# Fitting a minibinder to a Gemmata protein

How does a small helical protein grip a surface with so few greasy side chains? The site on our target, a carboxypeptidase regulatory-like domain-containing protein from Gemmata, mixes glycine-rich strands with a loop where hydrophobic and acidic residues sit side by side. Covering it means burying carbon while still satisfying polar groups.

Target sequence: MSNRNRMWTRALFAAAVLTSAFLAGCGGTPKAEVTGTVTLDGVPVENGIIQFYPAGGAGQSVGGGIEKGKYKVEASVGEMTVTINASKVVGKHKMFDTKESPEVDTLQELVPDEYNKTSTLKVTFKEGVNENVNFELKSTKKKK

Starting binder: SVTKNMMLQMVYDNVKDYKDKMGKSSEEAIRYLEQNLKELRSMGGAPSDEEIEEFERLFKKELQ

Computed backbone of the complex, before any changes:
């Protein structure tokens, strides 16, 4: 059974509560163009999700896919809390309880909770280009 | 892609928890699904509209 009940519930829930301020889209809201890389134990994250939440709770959260260790997003300016998830394929399962459900990949989370569920990662974006916004993650020490 | 699969599975788990763990009705879960998919469409590298619509169709059948 895949363990699908992780950080995502809280992250999407927070994003879903956002009350749209219709003023944000009229050229008065500065934008940040963000690019960067994500590694886990020095290895580029092949498949992941990165999300940015405004620290003050004002503004819309944003996110994007991480592929081959790279990501690109357009975000608001200011301080952000960052969450990162990374997975590998470990099998297949049916996503829905219906006969017509497709089989989808079963995913194993590779990144410790301290980078998503209980993240304290911060970054601050300026207006315009924010390059080399990189995250070098460490896996949970399980050698114990 | 695996990343798009991750995004869809996040929505699935989020809505299932909302319904099953928080005890919400099917109608409440469907509205929550629709809101989650709106947010998903704004993510970089999101699944296509066609992929999201098929996911939504199947999930609504399960939720009912």

All structures and binding effects here are computed, not measured. Each round modifies the baseline, the best design so far.

## Round 1: M10W

Swapping in M10W is predicted to weaken binding. In the binder's first helix, M10 rests against target I49, whereas tryptophan gives up that contact and only grazes target Q51. The rigid ring probably cannot settle where flexible methionine does.

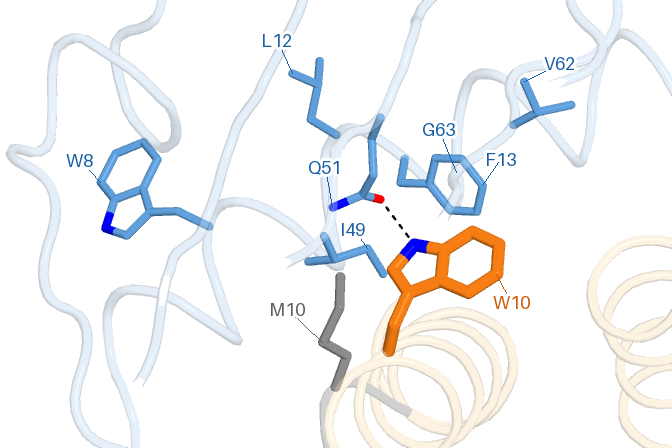
M10W near target I49 and Q51, with the old side chain gray, the new one orange and target residues blue. In every panel, a dashed line is a polar contact in that particular model; a bond that most other predictions lack is treated as absent in the text.

## Round 2: Y18H

The Y18H variant is modelled as about equal to the baseline. Neither ring at this first-helix position holds a steady contact with the target, which may explain the indifference. The binder keeps Y18.

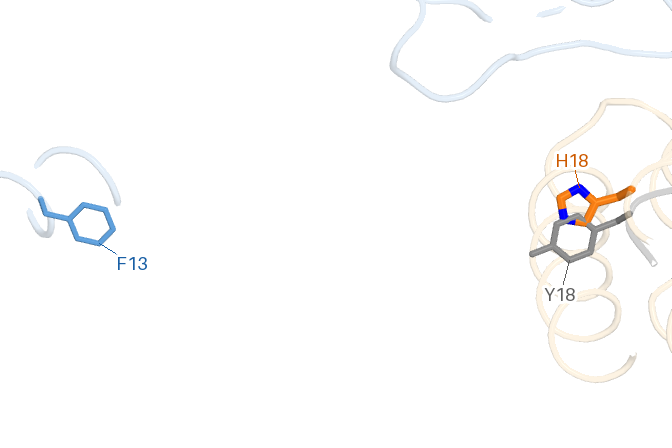
Y18H, shown with target F13.

## Round 3: T3K + Q35Y

With T3K + Q35Y, predicted recognition is much poorer. In the first helix, lysine trades threonine's hydrogen bond to target N47 for a salt bridge to target E67. Binder position 35, in the second helix, has no lasting contact either way. That makes lysine the likelier culprit, though the pair cannot prove it.

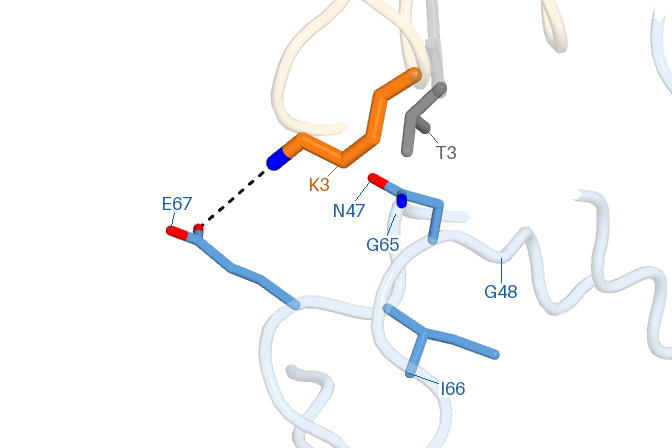
T3K beside target N47, G65 and E67.

## Round 4: L8V + Q9N + M43Q

For predicted binding, L8V + Q9N + M43Q is strongly detrimental. Binder V8 gains packing against target M95, but the shorter N9 loses glutamine's hydrogen bond to the target's D105 backbone. In the binder's loop, Q43 only brushes target G63, where methionine packed. Hydrogen bonds from binder T3 and E62 also vanish, so the blame is hard to place.

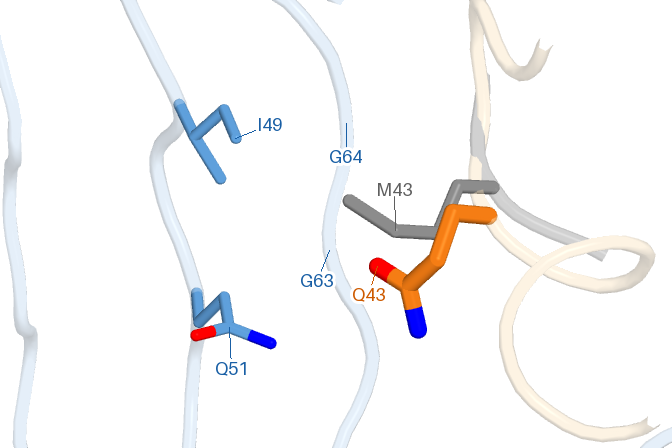
M43Q near target Q51, G63 and G64.

## Round 5: D13I + Y32R

Swapping in D13I + Y32R should leave affinity about the same, by computation. Binder position 13 makes no steady contact before or after, and arginine loses only tyrosine's faint touch on target F13. Both helix positions seem peripheral, and neither replacement is kept.

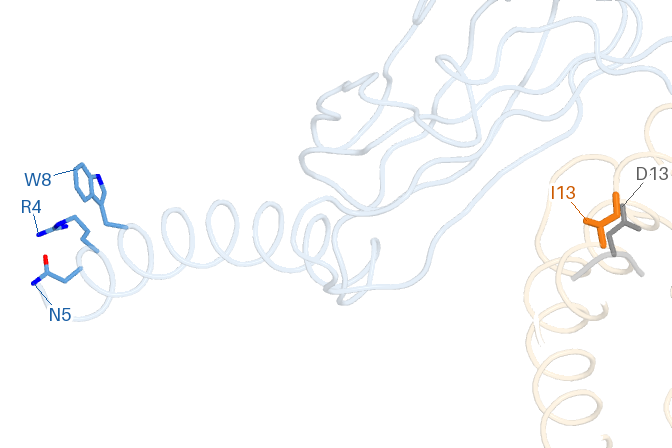
D13I, shown with target R4, N5 and W8.

## Round 6: V11F

Built from the baseline, V11F is predicted to bind about equally well. Neither side chain at this first-helix position engages the target steadily. A hydrogen bond appears between binder Q9 and target H93 without a clear benefit, and V11 stays.

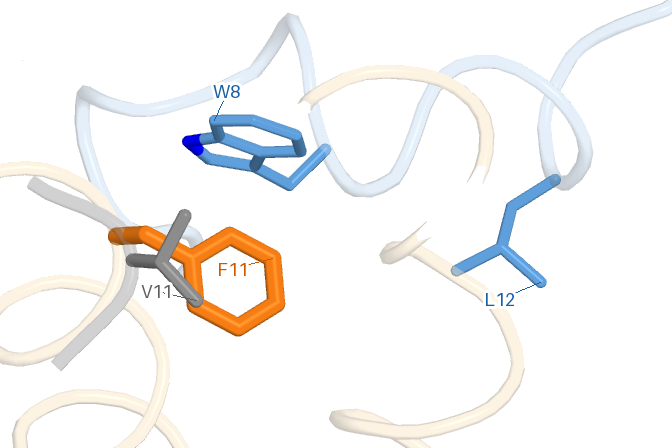
V11F, shown with target W8 and L12.

## Round 7: T3V

In the T3V variant, predicted recognition is better. Valine resembles threonine with a methyl in place of the hydroxyl, so it drops the hydrogen bond to target N47 and packs against N47 and E67. Even polar side chains have carbon to lean on, and a compact nonpolar group may cover it while shedding water more cheaply. T3V joins the baseline.

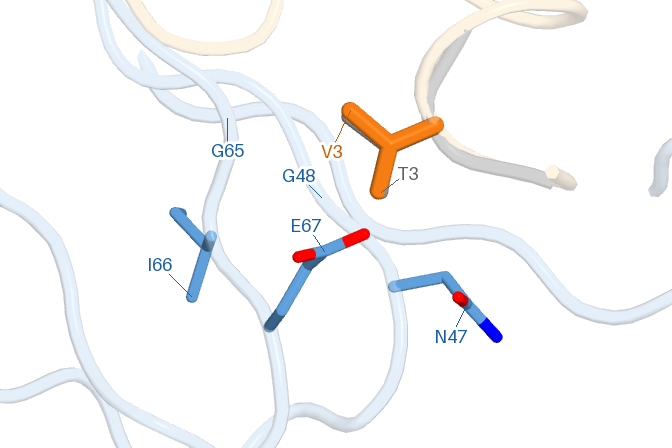
T3V beside target N47 and E67.

## Round 8: M7K

M7K is computed to be highly detrimental to binding. Lysine still lies against target I49, as methionine did, but the backbone hydrogen bond between binder G44 and target G65 disappears. A charge on this face of the first helix may be costly to bury and may unsettle the nearby loop.

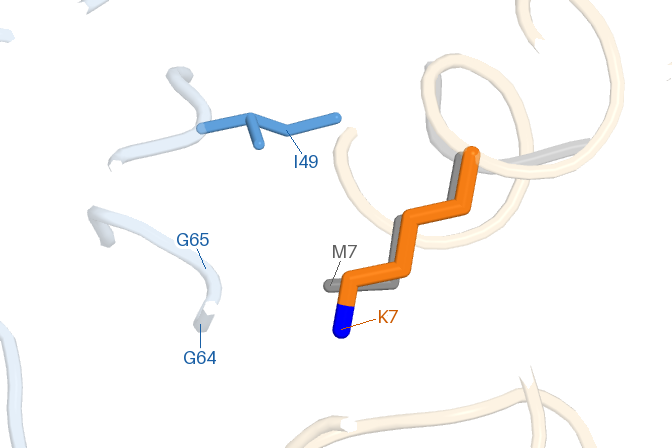
M7K beside target I49, G64 and G65.

## Round 9: Y12F + G44N

Swapping in Y12F + G44N gives a stronger predicted binder. Without the hydroxyl, the ring at binder position 12 packs on target M95 as well as F96. In the loop, binder N44 preserves the backbone hydrogen bonds to target G63 and G65 and adds one to the target's K72 backbone. Binder M7 also reaches target G64. Either replacement could drive the gain, and both enter the baseline.

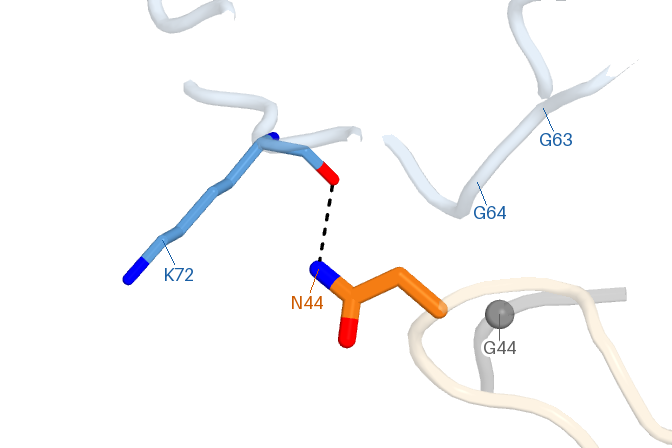
G44N beside target G63, G64 and K72.

## Round 10: M6N

The M6N variant is modelled as far weaker than the baseline. Binder M6 nestles among target N47, G48, I49, N85, A86, S87 and L107. Asparagine hydrogen-bonds to S87 but packs only on I49 and L107. One polar link apparently cannot repay the loss of methionine's close fit.

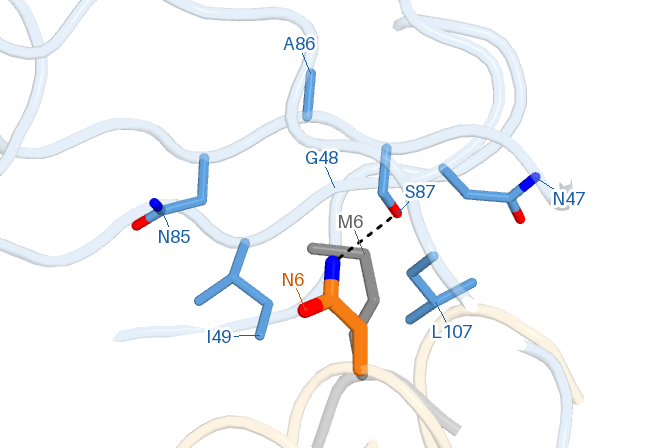
M6N among target I49, N85, S87 and L107.

## Round 11: N14Q + E39Q + F55I

With N14Q + E39Q + F55I, computed recognition is poorer. Binder position 14 stays out of steady contact, and 39 only skims the target. In the third helix, isoleucine keeps phenylalanine's contact with target M95 but loses F96. The binder's R57 salt bridge to target E100 and E62 hydrogen bond to the target's D97 backbone go too. Losing the aromatic pairing is a plausible cause, though it is not tested alone.

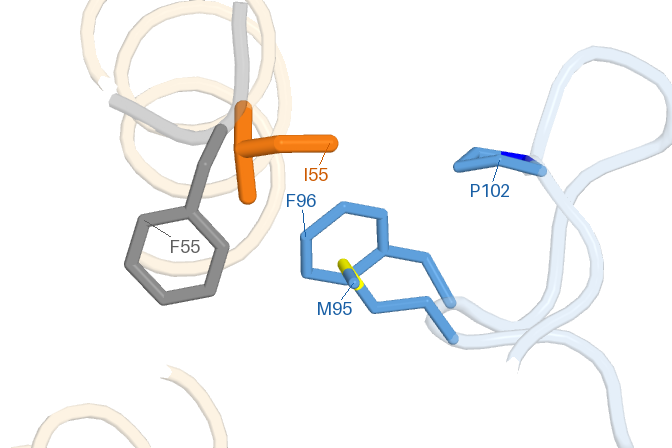
F55I near target M95, F96 and P102.

## Round 12: M43V + N44D

For binding, M43V + N44D is predicted to be very damaging. Binder M43 spans target Q51, G63 and G64, while valine reaches only G64. Binder D44 loses the hydrogen bonds to target G63, G65 and K72. Shorter reach, a charge beside backbone carbonyls, or both may dislodge the loop.

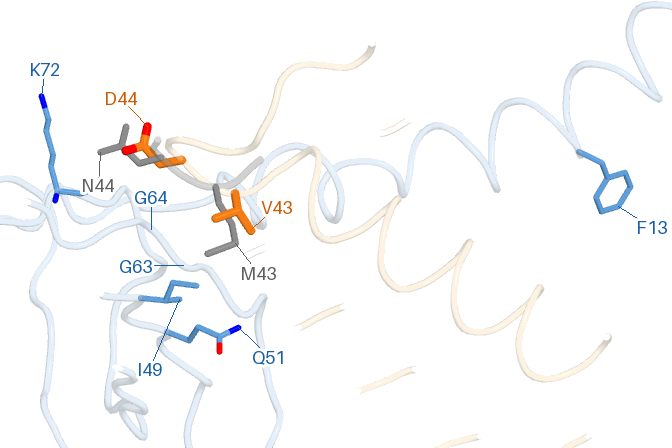
M43V + N44D near target Q51, G63, G64 and K72.

## Round 13: V3R

Swapping in V3R is expected to weaken binding greatly. Arginine keeps valine's contacts and forms a salt bridge with target E67, yet binder M7 loses target G64 and binder M10 loses target I49. A long, charged side chain may push the first helix out of position. As with lysine, pairing the charges is not enough.

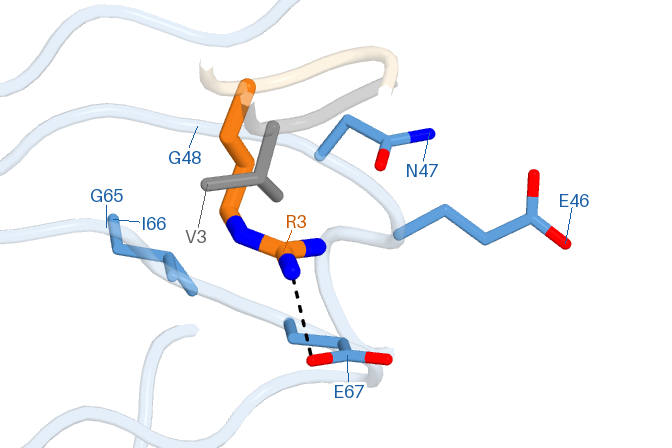
V3R beside target N47, G65 and E67.

## Round 14: V3D

The V3D variant is predicted to be much weaker than the baseline. Aspartate hydrogen-bonds to the target's G48 backbone but no longer packs on target E67, whose like charge may repel it. With both signs of charge faring badly, binder position 3 appears to prefer something small and neutral.

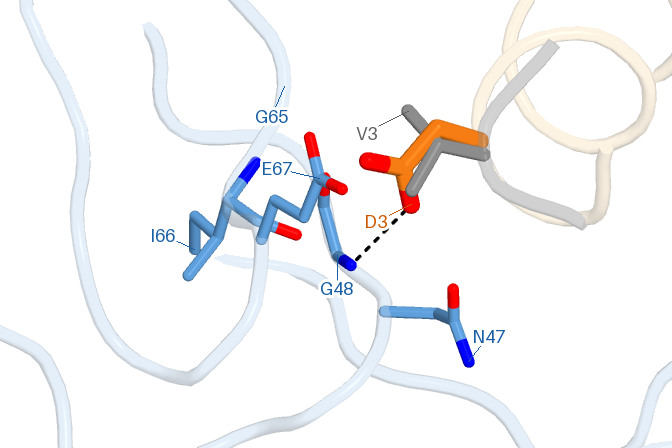
V3D beside target N47, G48 and E67.

## Round 15: Q35Y + N44Q

With Q35Y + N44Q, modelled recognition is essentially intact. Binder position 35 again makes no steady contact. Binder Q44 exchanges the hydrogen bond to target K72 for packing on target V73, while holding the backbone bonds to G63 and G65. Those may matter more than the side chain's partner. The baseline is unchanged.

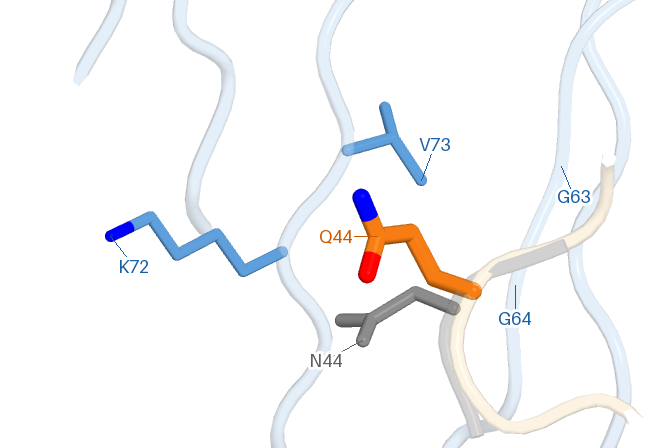
N44Q near target G63, K72 and V73.

## Round 16: N5Q + L8F + E39Q

For predicted binding, N5Q + L8F + E39Q is beneficial. Binder N5 only grazed the target, but the longer glutamine packs on target V104 and L107. Binder F8, like leucine, just brushes target M95. In the second helix, Q39 hydrogen-bonds to target S61, including its backbone. E39Q was also in round 11's weaker combination, so its own contribution is uncertain. All three are carried forward.

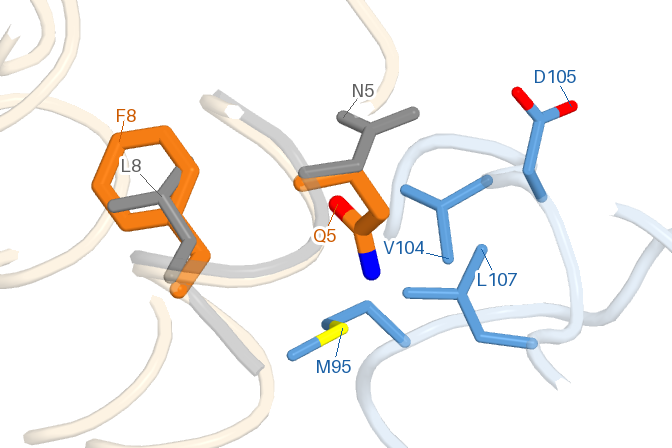
N5Q + L8F near target M95, V104 and L107.

## Round 17: M6Y + F12I

Swapping in M6Y + F12I leaves a far weaker predicted binder. Tyrosine retains most of methionine's neighbors and hydrogen-bonds to target E109, but loses target N47. Binder I12 holds target F96 and lets go of M95. The ring may fit the pocket poorly, or isoleucine may cover too little; this pair cannot tell us which.

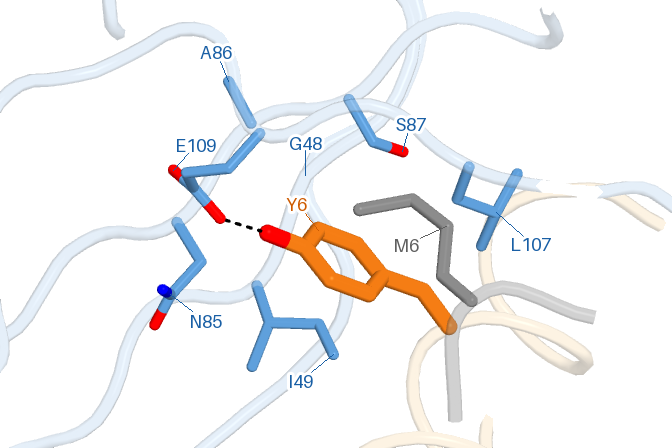
M6Y among target I49, S87, L107 and E109.

## The resulting design

The best design is the one from round 16, carrying T3V + N5Q + L8F + Y12F + E39Q + G44N. It is predicted to bind far better than the start, with a confidently modelled interface.

Final binder: SVVKQMMFQMVFDNVKDYKDKMGKSSEEAIRYLEQNLKQLRSMNGAPSDEEIEEFERLFKKELQ

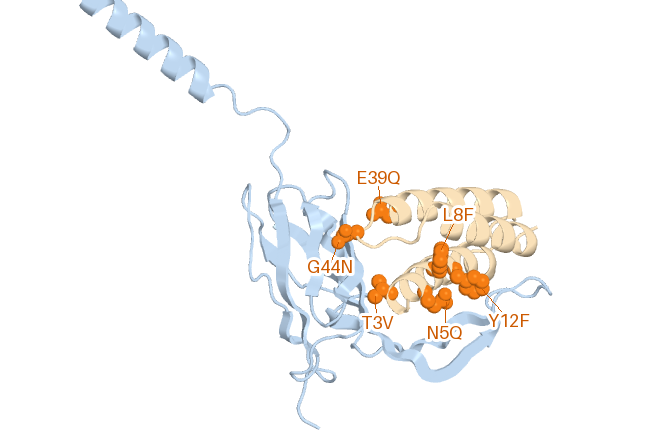
The final complex, with the target pale blue, the binder pale orange and side chains that differ from the start as orange spheres.

## What this target wants

The predictions favor flexible, nonpolar side chains along the binder's first helix: M6 in the pocket between target I49 and L107, with M7 and M10 on I49. Position 3 does best with compact valine against target N47 and E67.

Around target M95 and F96, the favored designs carry aromatic rings at binder positions 12 and 55, supported by L58 and F59. Binder R57 and K61 pair with target E100, although these four supporting residues were never varied.

The binder's loop does best with M43 and with backbone hydrogen bonds from position 44 to target G63 and G65, which glycine, asparagine and glutamine all allow. Glutamines at binder positions 5 and 39 extend the interface in the best combination.

The predictions argue against charge at binder position 3, lysine at 7, asparagine at 6 and tryptophan at 10. More tentatively, avoid aspartate at 44 and shorter side chains at 9 and 43. On this surface, a new hydrogen bond or salt bridge seldom appears to repay lost packing.